# Designing a minibinder for the FAD/NAD(P)-binding region of an oxidoreductase

How does a helical binder cover a surface on which leucines, aromatic rings and charged side chains lie side by side? Burying nonpolar surface is favorable, but each polar group buried with it gives up water and needs a new partner. Our target, the FAD/NAD(P)-binding region of a Pseudomonas syringae oxidoreductase, poses this problem to a 67-residue minibinder. All structures and binding changes here are computed, not measured.

Target sequence: MDRFVDGRDLWLLSTGTGVAPFLSILQDFEVWEKFERVILVYSVRESRELAYQQLIAELMQREYLAEYADKFLFLATVTREQHPGALNGRITQLIENGELERAAGIALTPEHSRVMLCGNPQMIDDTRAILKQREMRLSLSRKPGQVAVETYW

Starting binder: DDEIFIELFFMIRKTFKYHLRVIRRILKRAKKSGDGKKKKKKAKKMIEEQVEFFGKNVAILIEQFLN

Binder helix 1 runs from target Y152 past P21 and S24 to F29, while helix 2 crosses target Y64, L55 and T17. Substitutions always refer to the binder. Each mutant is built on and compared with the current lead, initially the starting design.

## Polar contacts along the two helices

For E7K+T15S+Q50V, predicted binding moves neither up nor down. Binder position 7 shifts from target Y152 to W153, and serine at 15 still hydrogen-bonds to target S24. On helix 2, valine gives up the glutamine's hydrogen bonds to target Q27 and Y64 but rests against Y64. New contacts elsewhere may compensate. The current lead stays.

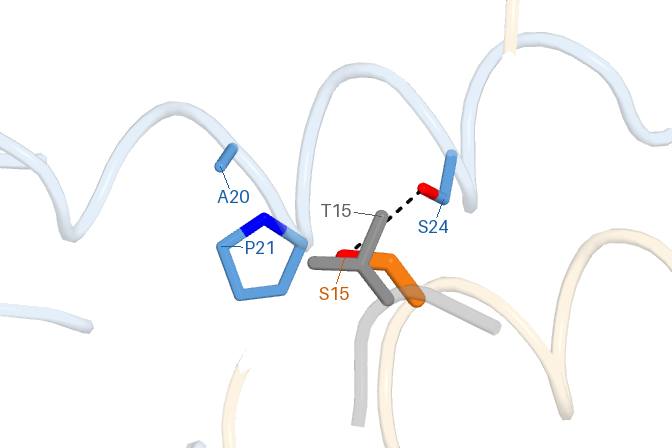
T15S beside target A20, P21 and S24, with the old side chain gray, the new one orange and target residues blue, as in all close-ups. In every panel, a dashed line is a polar contact in that particular model; the discussion ignores those that don't recur across predictions.

The predicted affinity of Y18D+K45N+E49Y comes out behind the current lead's. Binder Y18 lies across target P21, S24 and I25 and hydrogen-bonds to E150. Aspartate keeps only the S24 contact and brings a negative charge near E150, a plausible penalty. However, K45N also removes a salt bridge to target E63, and E49Y loses a backbone hydrogen bond to target R62.

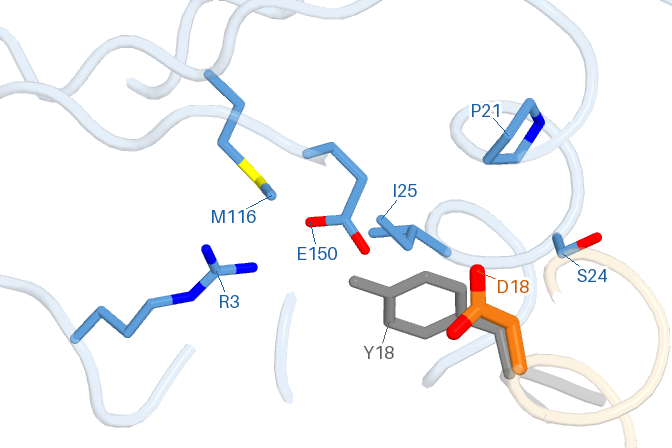
Y18D among target P21, S24, I25 and E150.

## The patch around target L23, L55 and L59

R25F+F53W makes a far poorer predicted binder. Binder F53, on helix 2, sits against target L23, Q27, L55, L59 and R62. The larger tryptophan loses L23, which suggests that it cannot settle into the same space. On helix 1, phenylalanine at 25 keeps target F29 but forfeits salt bridges to D28 and E30.

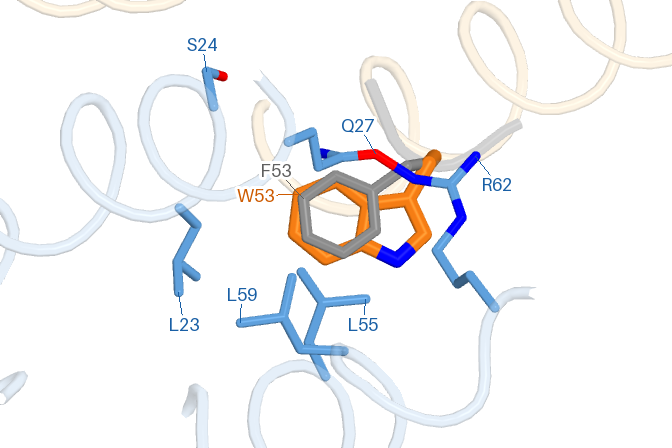
F53W with target L23, Q27, L55, L59 and R62.

M11L+M46Y+F53E brings a large loss in predicted complex formation. No reliable binding arrangement emerges, so we can reason only from the old contacts. Binder M11 covers target T17, P21 and Y152, and M46 covers target F29 and Y64. Glutamate at 53 would put a charge among leucines, probably at a high cost in lost hydration.

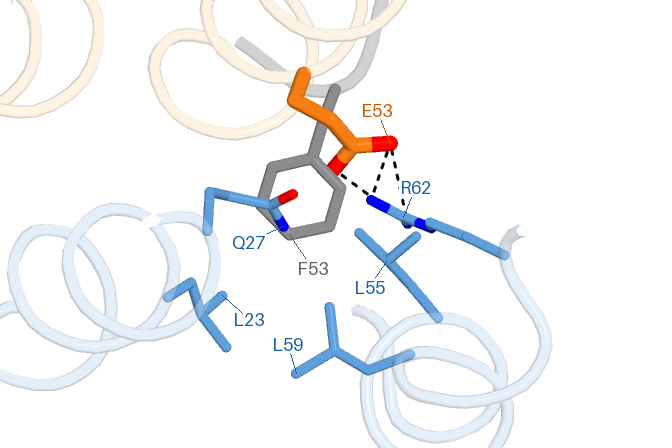
F53E with target L23, L55, L59 and R62.

The predicted effect of E7Y+F53H is strongly negative. Again the binder cannot be placed with confidence. Binder E7 originally rests against target Y152, and the fate of its replacement is unknown. Histidine retains a ring at 53, but a smaller, polar one, which presumably suits the target leucines less well.

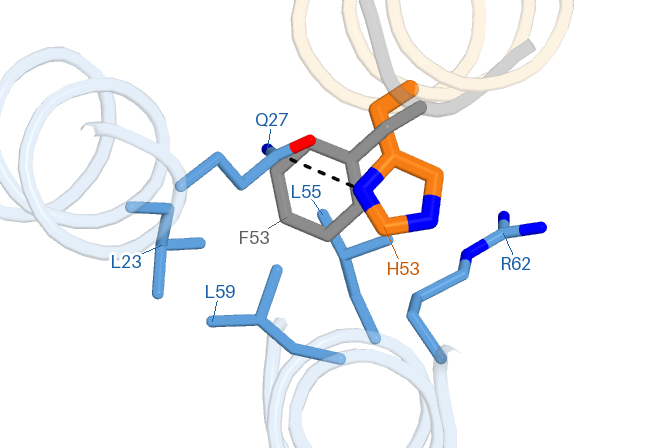
F53H with target L23, Q27, L55 and L59.

## Helix 2 from target Y52 to Y64

With E52W+I60Y+Q64W, the modelled association deteriorates. Tryptophan at 52 replaces a salt bridge to target R62 with nonpolar contact to L55 and R62. Binder I60 fits against target A51, Y52 and L55, whereas tyrosine reaches only Y52. Tryptophan at 64 keeps target T17 and trades A51 for G16 and E49. The added bulk may disturb the fit, since binder F53 also loses target R62.

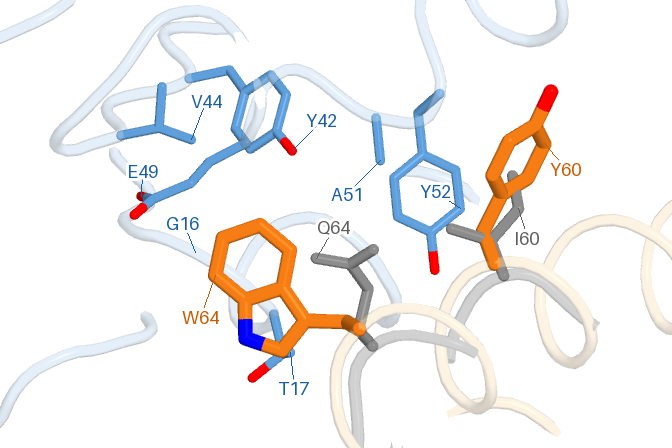
Q64W and I60Y near target G16, T17, A51 and Y52.

For R25Y+E49W, predicted binding goes sharply downward. Tyrosine at 25 exchanges salt bridges with target D28 and E30 for a hydrogen bond to E33. Tryptophan at 49 lies against target R62 and Y64 but loses the backbone hydrogen bond to R62. Binder M11, K14 and F53 also shed contacts, so the new rings may shift the whole binder.

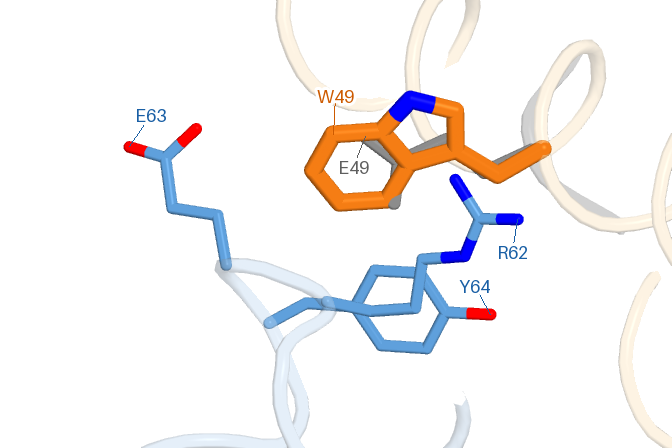
E49W beside target R62, E63 and Y64.

R25E+E49Q+F65H comes out about even in predicted affinity, and the current lead stays. Glutamate at 25 only grazes target F29, as does histidine at 65 with target T17. Glutamine at 49 stays against target Y64, losing both the hydrogen bond to R62 and the like-charge pairing with E63. The salt bridges of binder R25 vanish here too, so their loss alone seems unlikely to explain the large drops with R25F and R25Y.

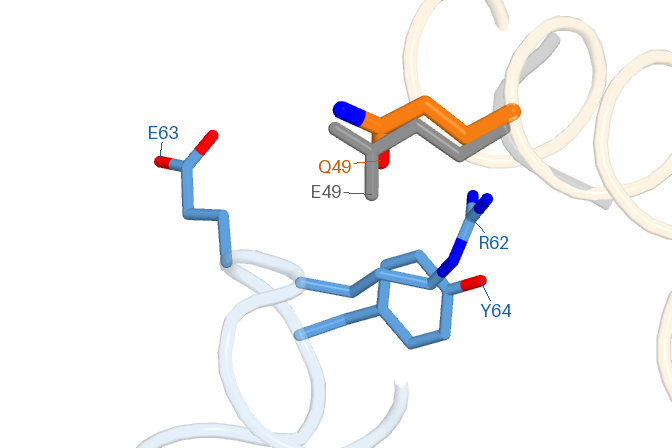
E49Q beside target R62, E63 and Y64.

## Target P21 and the C-terminal residues

I6K+K14L+D35G makes a better predicted binder, and all three substitutions pass into the current lead. On helix 1, leucine at 14 gives up the lysine's salt bridge to target E150 and its contact with Y152, but still lies against P21 and E150. Nearby, binder M11 leaves target Y152 for G18 and C118, and F10 leaves W153 for T151.

A nonpolar side chain beside the proline may let this end of the helix seat better. Lysine at 6 only brushes target W153, and loop position 35 makes no lasting contact before or after, but neither can be excluded as a contributor.

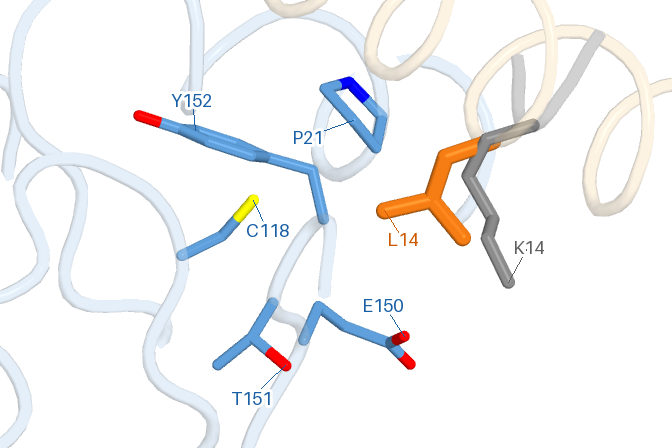
K14L with target P21, C118, E150 and Y152.

E3M+K6N+R21G makes little difference to predicted complex formation and is not kept. Binder position 3 stays clear of the target, position 6 swaps a glancing contact with target W153 for one with Y152, and glycine at 21 loses faint contacts with target M1 and D28. Such peripheral positions probably have little to lose.

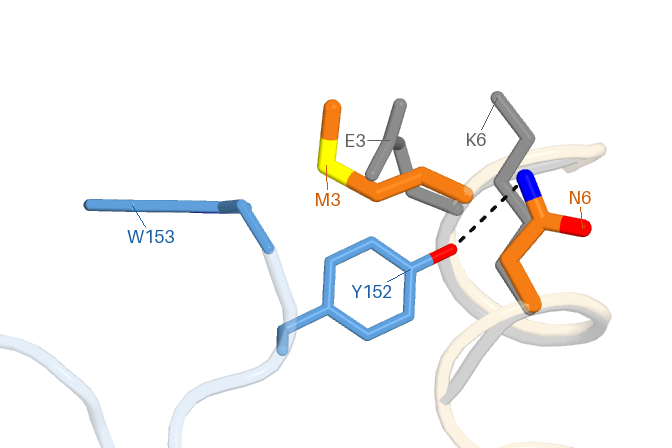
K6N and E3M with target Y152 and W153.

The predicted effect of L14R+K56R+L61M is negative. Arginine at 14 restores the salt bridge to target E150, while arginine at 56 repeats the lysine's contacts with target L55 and E58. Methionine at 61 keeps target T17 and A20 but loses a backbone hydrogen bond to Y52. The result fits a preference for leucine over a positive charge at 14, without isolating it.

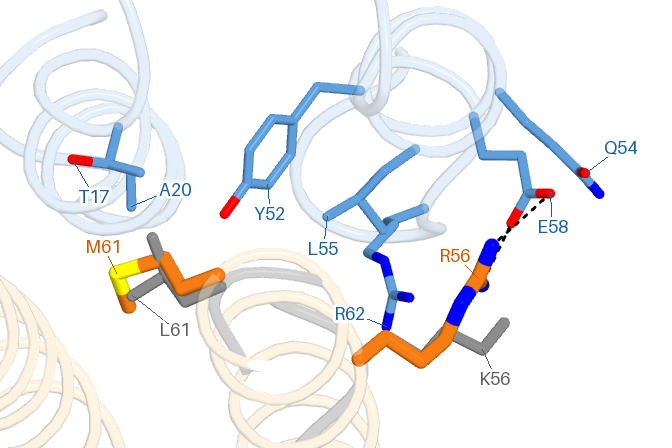
K56R and L61M with target T17, A20, Y52, L55 and E58.

## Across both helices

With F10H+E49Y+F53K, the modelled association deteriorates severely, leaving no trustworthy structure of the complex. In the current lead, binder F10 covers target T151 and Y152, and E49 meets target R62 and Y64. Lysine at 53 would place a positive charge among leucines and beside target R62, a likely mismatch.

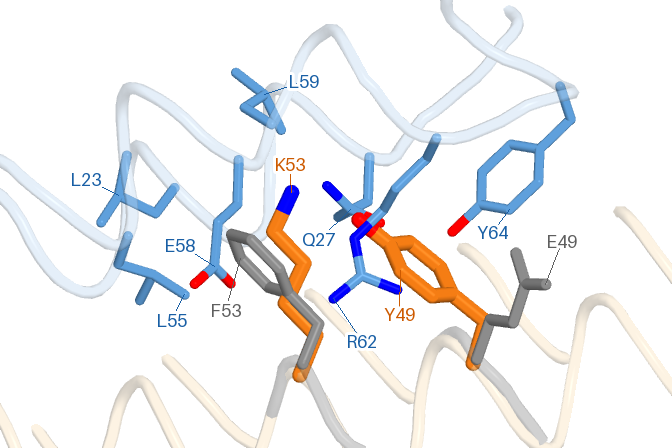
F53K and E49Y, laid onto the current lead's pose, with target L23, L55, L59, R62 and Y64.

For T15S+R25S, predicted binding stays roughly level, and the current lead is unchanged. Serine at 15 loses contact with target A20 but keeps the backbone hydrogen bond to S24. Serine at 25 drops the salt bridges and just reaches target D28. These exposed ion pairs may be worth little because water competes for the charges.

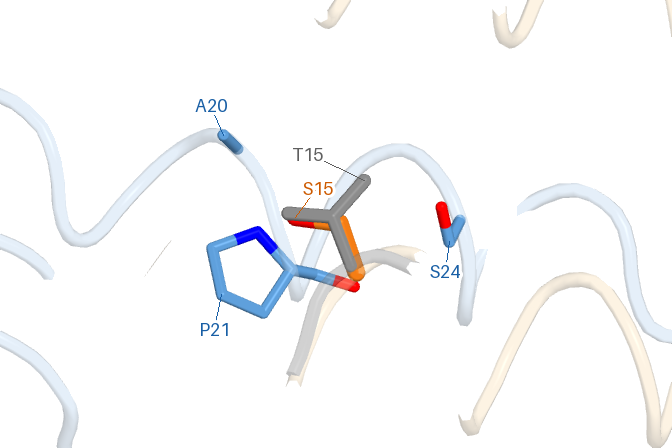
T15S beside target A20, P21 and S24.

V22Y+F53A+I60E comes out far behind in predicted affinity, with no dependable placement on the target. Tyrosine would add bulk where binder V22 meets target Q27 and D28. Alanine at 53 would leave the target leucines largely uncovered, and glutamate at 60 would press a charge against target A51, Y52 and L55. Any of these could contribute.

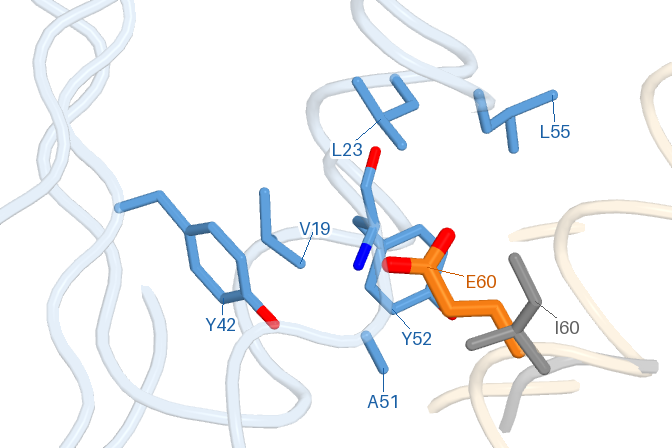
I60E, laid onto the current lead's pose, with target A51, Y52 and L55.

## The flanks near target Y152 and F29

F10Y+M46R gives a roughly equivalent predicted binder and is not carried forward. Tyrosine at 10 covers target T151 and Y152 as phenylalanine does, so the hydroxyl appears tolerated. Arginine at 46 leaves target F29, keeps Y64 and hydrogen-bonds to the backbone of Q27, perhaps an even trade.

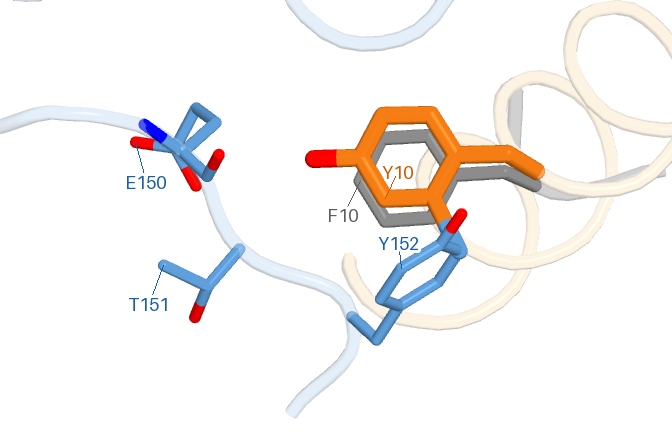
F10Y beside target E150, T151 and Y152.

R25S+M46I brings a gain in predicted complex formation, and both substitutions join the current lead. Serine at 25 again gives up the salt bridges, only skimming target D28 and E30. Isoleucine at 46 meets target F29 and Y64, just as methionine does.

Since R25S is about neutral alongside T15S, M46I is the likelier contributor, perhaps because a less flexible side chain loses less freedom on binding. Neither is tested alone, however, and the contacts do not explain the gain: binder Q50 and L61 actually lose hydrogen bonds.

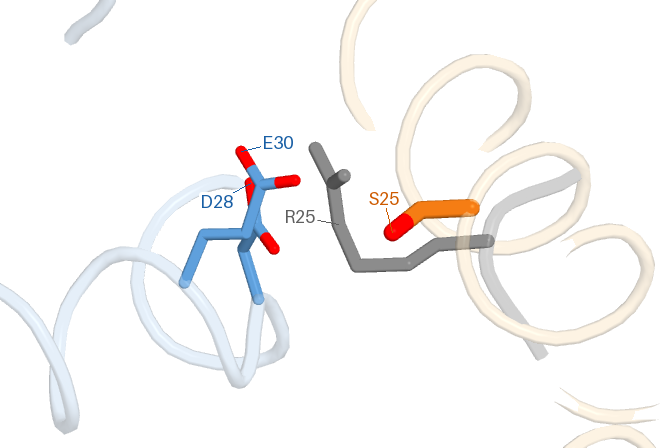
R25S beside target D28 and E30.

## Hydrogen bonds to target A20, Y52 and E150

The predicted effect of Y18M+N57L is strongly negative. Methionine at 18 remains against target I25 and E150 but loses the tyrosine's hydrogen bond to E150. Binder N57, on helix 2, hydrogen-bonds to target Y52 and the backbone of A20. Leucine occupies the same site, against target A20, L23, Y52 and L55, without those bonds. Covering polar groups while removing their partners probably costs more than the nonpolar contact returns.

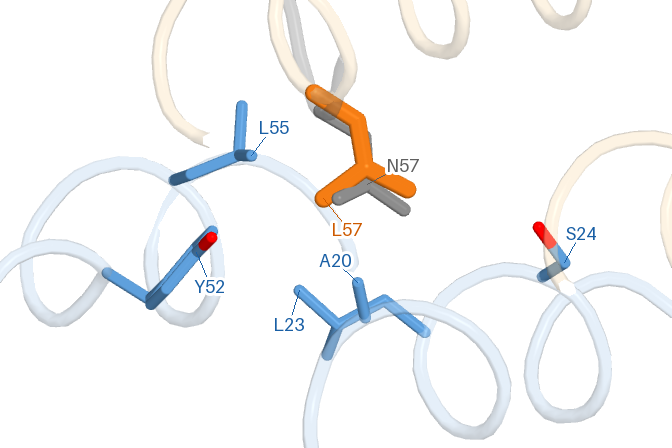
N57L among target A20, L23, S24, Y52 and L55.

## What this target wants from a binder

The best design carries I6K+K14L+R25S+D35G+M46I. It is predicted to bind far better than the start, with a confidently modelled interface.

Final binder: DDEIFKELFFMIRLTFKYHLRVIRSILKRAKKSGGGKKKKKKAKKIIEEQVEFFGKNVAILIEQFLN

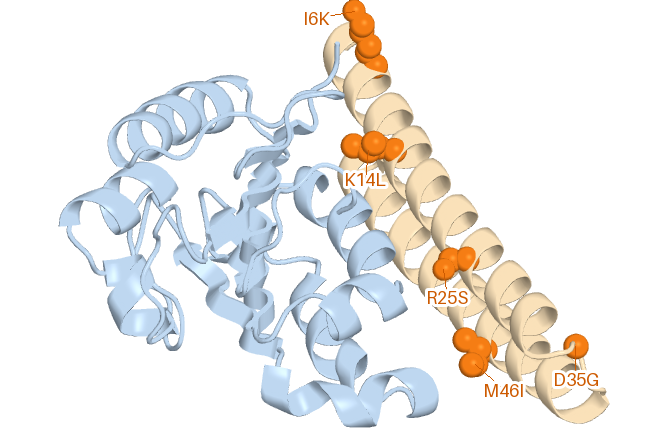
The final complex, with the target pale blue, the binder pale orange and side chains that differ from the start as orange spheres.

Every mutant combines substitutions, so preferences at single positions remain inferences. The predictions favor a nonpolar core, centered on binder F53 against target L23, L55 and L59. Every mutant that replaces this phenylalanine, whether with a larger, smaller, polar or charged residue, is predicted to bind far worse. Around it, they favor aliphatic side chains: binder I60 against target A51 and Y52, I46 against target F29 and Y64, and M11 and L14 against target P21. Binder position 10 accepts phenylalanine or tyrosine beside target Y152.

They also favor keeping the hydrogen bonds set within this packing, from binder N57 to target A20 and Y52 and from binder Y18 to target E150. The salt bridges at binder positions 14 and 25 appear dispensable, with leucine and serine serving in their place.

The changes to avoid, by these predictions, are charges in the nonpolar core, an acid at binder position 18, and bulky aromatic rings at binder positions 25, 49 and 60.